A leucine on a β-strand of the target, Cu-Zn superoxide dismutase from Eumalacostraca, lay at the heart of the site, offering both its backbone and its side chain to a 65-residue minibinder. All structures and effects on binding were computed rather than measured.

Target sequence: MRTFLSFSLLVVACYAAPQTVYVNNQSPSHLYINTASGTTQILKEGLRSTSDIIQLVLYPSDNESNSPKEASVLLMGSIRGFLKLRQDQPPVGKTHITGHITGLTPGPHGFHIHQTGNLTEGCKSTGGHYNPFERVHGAPHDHVRHVGDLGNIVANERGEALVDITDHQVTLVGPNSVVGRAFVVHEGRDDLGQGGHETSKTTGNAGGRVGCGVIARA

Starting binder sequence: SNRISEETFEEIARLSEEGTEEADAEIRRINKRLTFQQLVDLARRTGTPFVLKLTTEELLAKLRQ

Co-folded model of the target and the binder:
């Protein structure tokens, strides 16, 4: 009675309620869940049965859908930069975002994916933070955040920032893909939803947009 | 069967366009009645996560098929 179930309950107690659950149509006994520490695979018996509402993503298992995907971004504005995105196991899990940005003031700068890659009015026309799950603004490690909420990048005294982020909500495939949307770098610090300003729960009070670029499939 | 009816699909689409709390609650009630295979069909046809809202209890019940 207590052998596997007791041990399984202890493992389940380590997981906060997920916001998104990914289920392969052909292997529904194995789930991918987003957690505070990232996206991980569990058996369905490890998912806590609650009244919490989740977003369910159903995906097929086929070579094209699950093969590694890449994208790139050329950042333009008062700053300059280049980003690479790579997702090794789409549609689930971690996307690696790497790159180099120059021309920043020293210190932290809000770093977000915005709704649209429309650059017809520069960075203004990109809209708000990409938020397909209708959540409030948060830190990248929060369960409750915009998909586009990637926190801050930090520029050194020369105004240079190295980007090396692994994110578990950003995806390059499926209906919530960020491909064709825009990265935006802000002039100020993202307060990660905790700054107490009117805009903390929407934009992180990060100020204006100093650079942006469309996320283009590689 | 494995497919949702056209009537059910169109009702979900209409409710999704309304965007009210009452409409969202009705979508959740409809999704509760769908089988796992009907949810797969719905997800394929809509391509949007908003029609796939359910509780973890409901998800687990559907995966027991």
């Amino acid at each position: 009675m207590r052998t596997f179930l007791s041990f399984s309950l202890l493992v389940v107690a380590c997981y906060a309620a997920p916001q998104t659950v990914y289920v392969n149509n052909q292997s529904p006994s194995h789930l991918y869940i987003n957690t505070a520490s990232g996206t991980t695979q569990i058996l369905k018996e490890g998912l806590r049965s609650t009244s919490d509402i989740i977003q369910l993503v159903l995906y097929p298992s086929d070579n094209e859908s699950n093969s590694p995907k890449e994208a790139s971004v050329l950042l333009m504005g008062s700053i300059r930069g280049f980003l690479k995105l790579r997702q090794d196991q789409p549609p689930v899990g971690k996307t690696h975002i790497t790159g180099h940005i120059t021309g920043l003031t020293p210190g932290p700068h809000g770093f977000h994916i915005h709704q649209t890659g429309n650059l017809t009015e520069g960075c203004k026309s990109t809209g708000g933070h990409y938020n397909p799950f209708e959540r409030v603004h948060g830190a990248p490690h929060d369960h409750v955040r915009h998909v586009g909420d990637l926190g801050n990048i930090v520029a050194n005294e020369r105004g240079e920032a190295l980007v090396d982020i692994t994110d578990h909500q950003v995806t390059l495939v499926g209906p919530n893909s960020v491909v064709g949307r825009a990265f935006v770098v802000h002039e100020g610090r993202d307060d990660l939803g905790q700054g107490g300003h009117e805009t903390s729960k929407t934009t992180g009070n990060a100020g204006g947009r100093v650079g942006c670029g469309v996320i283009a499939r590689a | 069967s494995n497919r949702i009816s056209e009537e059910t699909f169109e009702e979900i689409a209409r409710l999704s366009e309304e965007g009210t709390e009452e409409a969202d609650a009705e979508i959740r009630r409809i999704n509760k009645r769908l089988t796992f295979q009907q949810l797969v069909d719905l997800a394929r046809r809509t391509g949007t996560p908003f029609v796939l809202k359910l509780t973890t209890e409901e998800l687990l019940a559907k995966l027991r098929q």

The binder's single strand paired with target Ile54 and Leu56, flanked by its third and fourth helices. Substitutions refer to the binder, and each variant was compared with the parent, the best design at that point.

K53I+E57Y was called much worse in predicted binding. Binder Lys53 had only grazed target residues 53–55, while Glu57 made a backbone hydrogen bond with target Thr50. The variant could not be placed reliably, and neither substitution could be singled out.

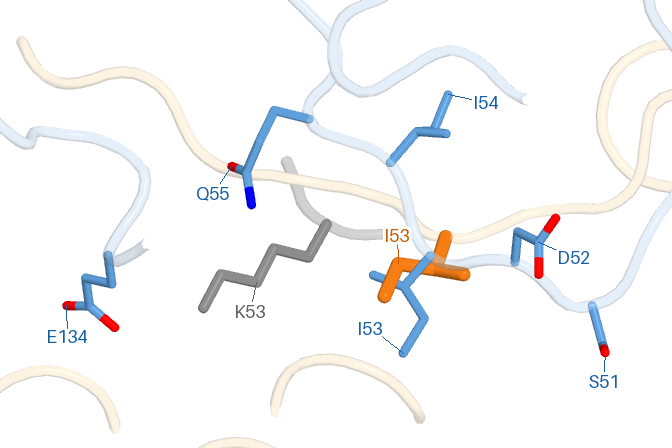
K53I overlaid on the parent's pose, with the old side chain gray, the new one orange and target residues, including Ile53, Ile54 and Gln55, blue. Here and below, any dashes link polar atoms that lie close in one sampled model; only those that persist from model to model count as bonds in the text.

The prediction for K53R+T56A read as a probable loss of affinity. Binder Thr56, at the start of the fourth helix, had hydrogen-bonded to target Arg48, Thr50 and Asp52 and rested against Leu47 and Ile54. Alanine lacks the hydroxyl that suits this loop, a plausible cost, although no dependable pose emerged and Arg53 may have contributed.

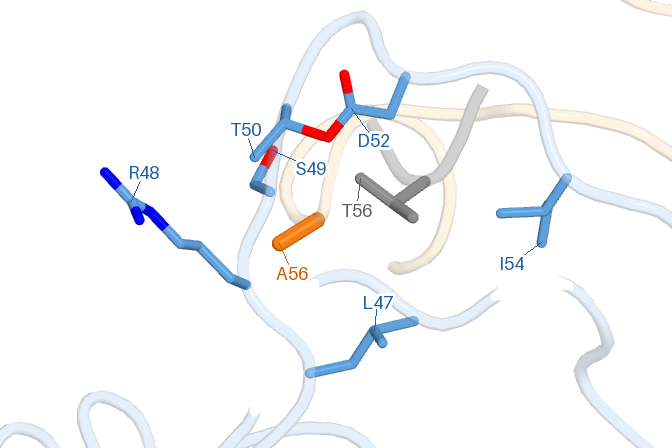
T56A overlaid on the parent's pose, beside target Arg48, Thr50 and Asp52.

When K53Q was assessed alone, it was predicted to bind less strongly than the parent. Its placement was uncertain, and the marginal contacts of binder Lys53 did not explain the loss.

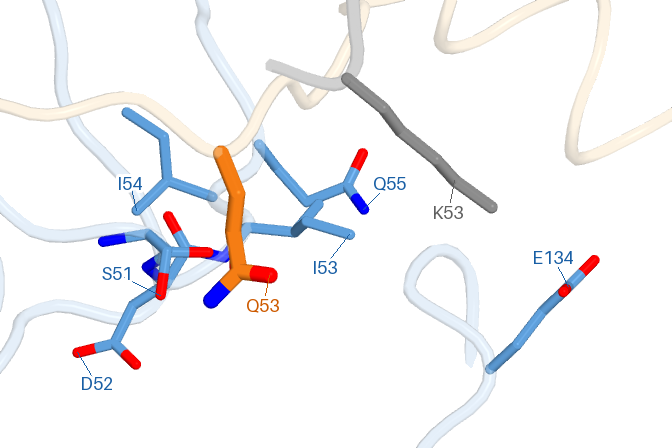
K53Q overlaid on the parent's pose, near target Ile53, Gln55 and Glu134.

Upon L39A+R44E, the complex was expected to form less readily. In the binder's third helix, Leu39 had brushed target Leu58 and Arg44 had no persistent partner. Poorer helix packing or the charge reversal might have been responsible, but no reliable pose was available to distinguish them.

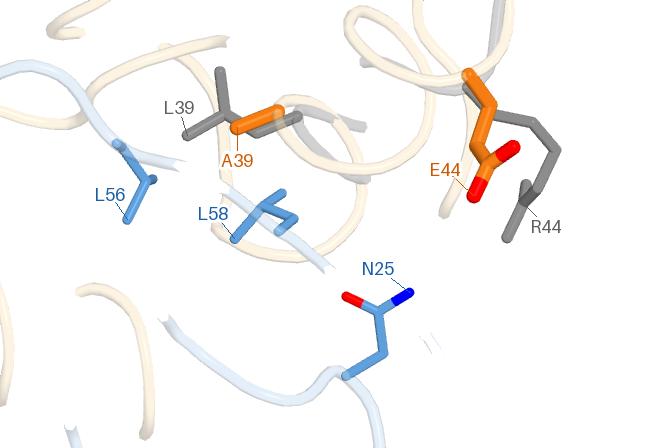
L39A+R44E overlaid on the parent's pose, with target Asn25, Leu56 and Leu58.

For P49Y+R64Q, the computed call was better, and this variant became the parent. Binder Pro49, in the loop before the strand, had made no lasting contact, whereas Tyr49 lay against target Tyr59, Pro60, Pro91, Val173, Gly174 and Pro175. Gln64 gave up a faint contact with target Lys44, and binder Arg44 gained a hydrogen bond to the backbone of target Asn25. Covering the largely nonpolar patch with a ring was the likelier benefit, though the substitutions were not separated here.

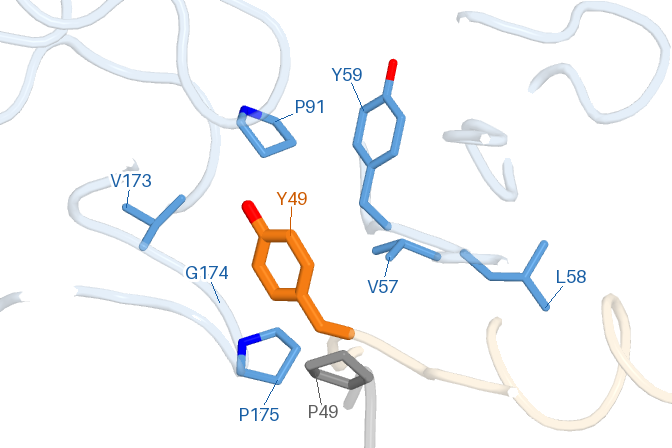
P49Y, with the old binder overlaid on the new pose, among target Tyr59, Pro91, Val173 and Pro175.

Y49Q+L59A read as a probable large loss of modelled affinity. It removed both the ring and a fourth-helix leucine that had contacted target Val21, Leu47, Ile54 and Leu56. No trustworthy pose remained, consistent with weakening two hydrophobic contact regions at once.

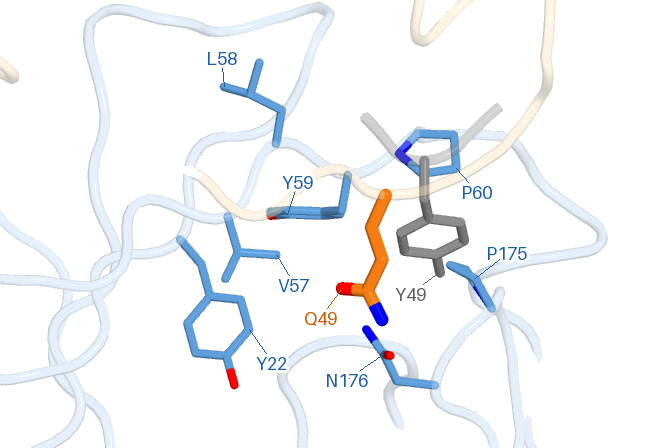
Y49Q beside target Tyr59, Pro60 and Pro175.

Assessed for binding, L52M+K53Q was predicted to hold the target more strongly, and both substitutions were carried forward. Met52 preserved the strand's backbone hydrogen bond with target Leu56. Lys53, which in this parent bonded to the backbone of target Pro132, gave way to a glutamine resting on target Ile53, and binder Leu54 gained packing against target Ile54. Because K53Q alone had been unfavorable earlier, the gain presumably depended on Met52 or the changed background.

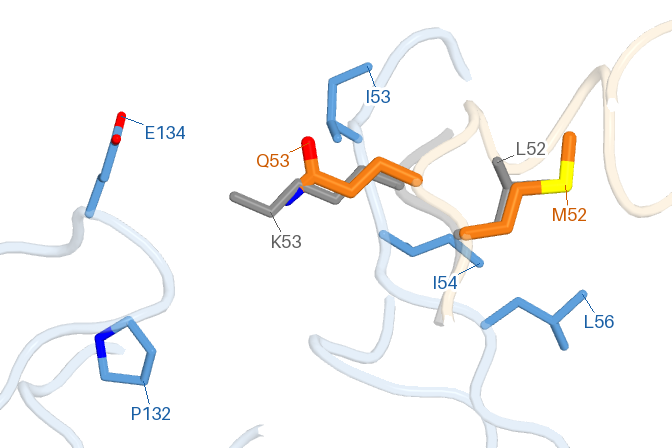
L52M+K53Q with target Ile53, Ile54, Leu56 and Pro132.

With the reversion Y49P, the complex was predicted to form far less readily. Of the target patch covered by tyrosine, proline retained only Tyr59, and binder Arg44 lost its hold on target Asn25. Added packing along the binder strand apparently did not compensate.

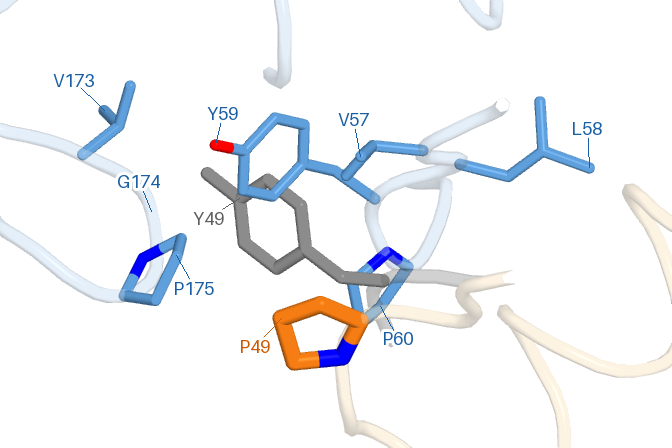
Y49P near target Tyr59, Pro60, Val173 and Pro175.

The call on E21K was no real difference in predicted binding, and the parent was retained. Neither glutamate nor lysine at this second-helix position engaged the target consistently.

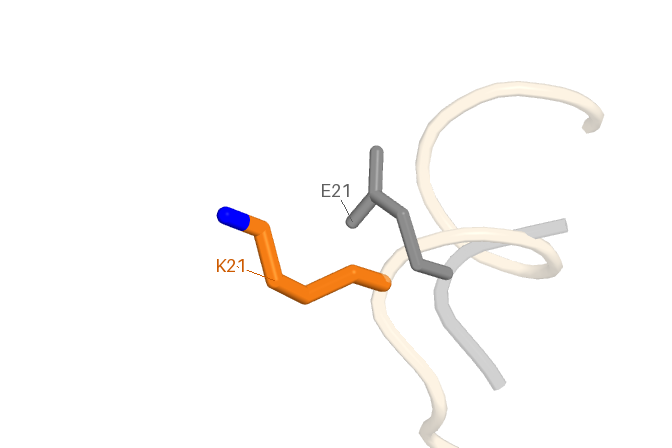
E21K, with no target residue close enough to be drawn.

F50V+M52W was read as a probable drop in computed affinity. Both strand positions kept their backbone hydrogen bonds, to target Leu58 and Leu56 respectively, and Val50 still touched that Leu58. The smaller valine may have covered it less well, while tryptophan added no contact of its own. Packing between binder Leu54 and target Ile54 was also lost.

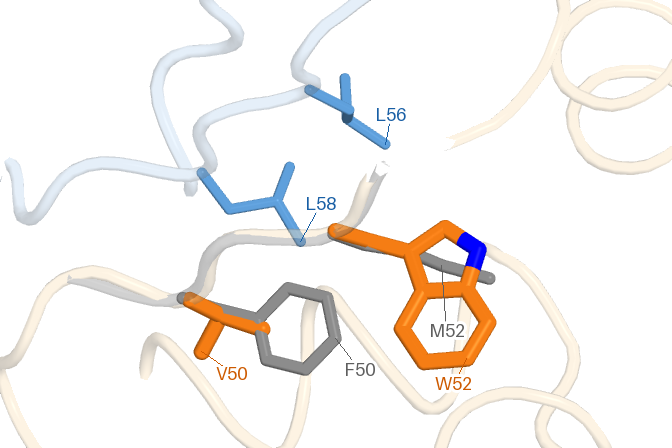
F50V+M52W opposite target Leu56 and Leu58.

On assessment, L63F+Q64F was expected to bind about as strongly as the parent and was not adopted. Near the binder's C-terminus, Leu63 had packed against target Lys44 and hydrogen-bonded to it through the backbone; Phe63 met target Leu31 instead, perhaps an even exchange. Position 64 only skimmed target Lys44 in either form.

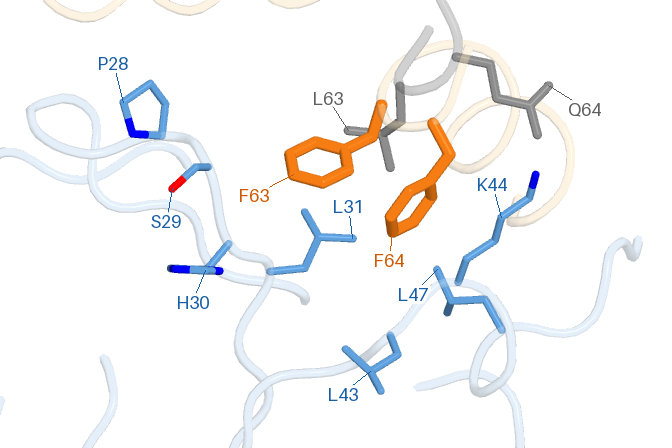
L63F+Q64F with target Pro28, Leu31 and Lys44.

Upon Y49G+F50R, the modelled complex formed far less readily. Both positions disengaged, giving up the nonpolar patch and the packing and backbone pairing with target Leu58, and the binder shifted. A flexible glycine followed by a charged arginine probably suited this hydrophobic surface poorly.

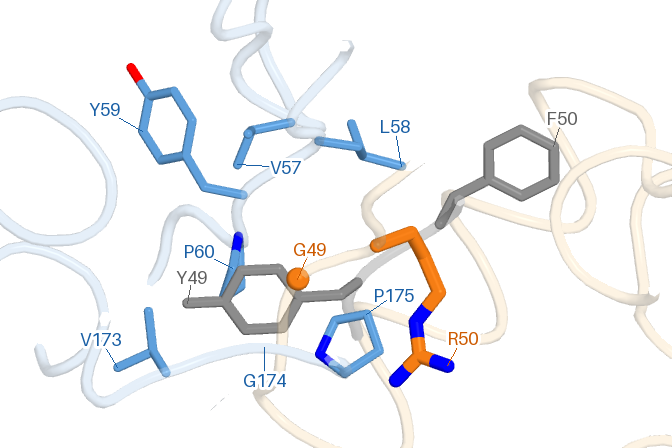
Y49G+F50R near target Leu58, Tyr59 and Pro175.

E21K+Y49P was called better in predicted binding and became the parent. Pro49 touched target Pro60, Pro91 and Gly174, a smaller footprint than tyrosine's. Lys21, previously a glutamate out of contact, just reached target Glu134, with which binder Arg28 now formed a salt bridge. On the same parent, E21K alone had been neutral and Y49P alone strongly unfavorable. Together they may have let the second helix approach the acidic Glu134, although the contacts did not explain why both were needed.

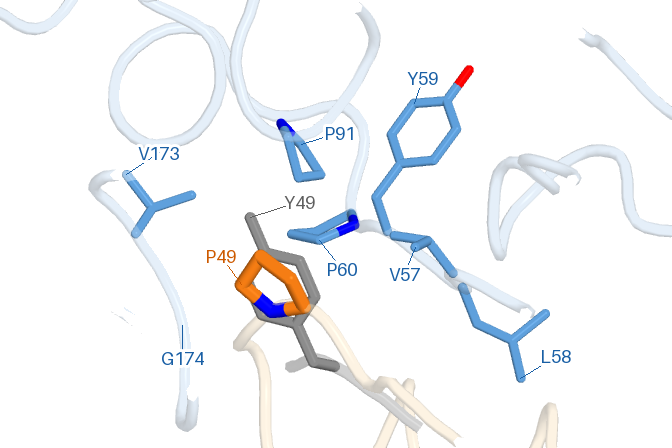
Y49P beside target Pro60, Pro91 and Gly174.

The reading for P49G+L63Y was a probable large fall in predicted affinity. Glycine kept only glancing contacts where proline had packed. Tyr63 stayed against target Lys44 and added packing and a hydrogen bond to the backbone of target Pro28, but binder Val40, Val51 and Leu59 lost contacts with target Pro28, Phe133 and Val21, respectively. Either a looser loop or the bulkier helix residue could have been responsible.

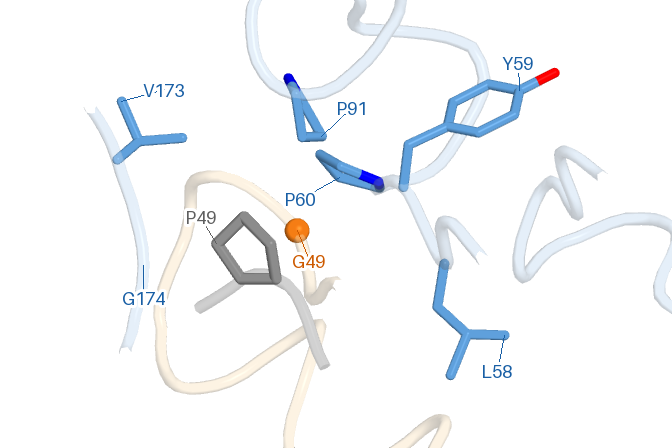
P49G near target Tyr59, Pro60 and Pro91.

Binding was assessed for P49I, which was predicted to be stronger than for the parent, and the substitution was kept. Isoleucine retained target Pro91 and Gly174, left Pro60, and reached Val173 and Pro175; binder Val51 also regained contact with target Pro175. Its branched aliphatic side chain probably fitted this nonpolar patch better than proline's compact ring.

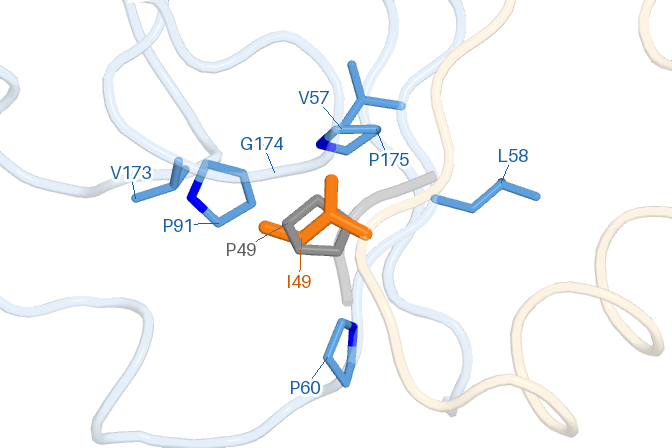
P49I among target Pro91, Val173, Gly174 and Pro175.

This variant, E21K+P49I+L52M+K53Q+R64Q relative to the start, was the best overall. It had a confidently modelled interface and ranked far above the starting design in predicted binding.

Final binder sequence: SNRISEETFEEIARLSEEGTKEADAEIRRINKRLTFQQLVDLARRTGTIFVMQLTTEELLAKLQQ

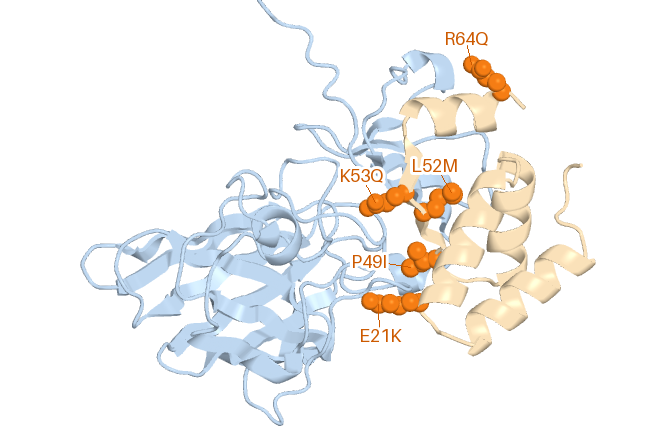
The final complex, with the target pale blue, the binder pale orange and side chains that differ from the start shown as orange spheres.

Taken together, the predictions favored a binder strand whose positions 50, 52 and 54 paired with the backbone of target Leu58, Leu56 and Ile54, with Phe50 and Met52 preferred to valine and tryptophan as a pair. The clearest side-chain preference was for a substantial hydrophobic residue at binder position 49, isoleucine or tyrosine, against target Pro91 and Val173–Pro175. Proline there depended on context, as did binder Gln53, which in the final model hydrogen-bonded to target Arg135 and Gln169.

Around the strand, the favored design used the hydroxyl of Thr56 at the target's Arg48–Thr50 loop, nonpolar Phe36 and Leu59 over target Leu56, and Arg28 and Arg44 against target Glu134 and Asn25, although none of these was tested alone. The predictions argued against glycine or glutamine at binder position 49, arginine at 50, and alanine at 56 or 59, each seen only alongside another substitution, and showed no benefit from phenylalanines at 63 and 64.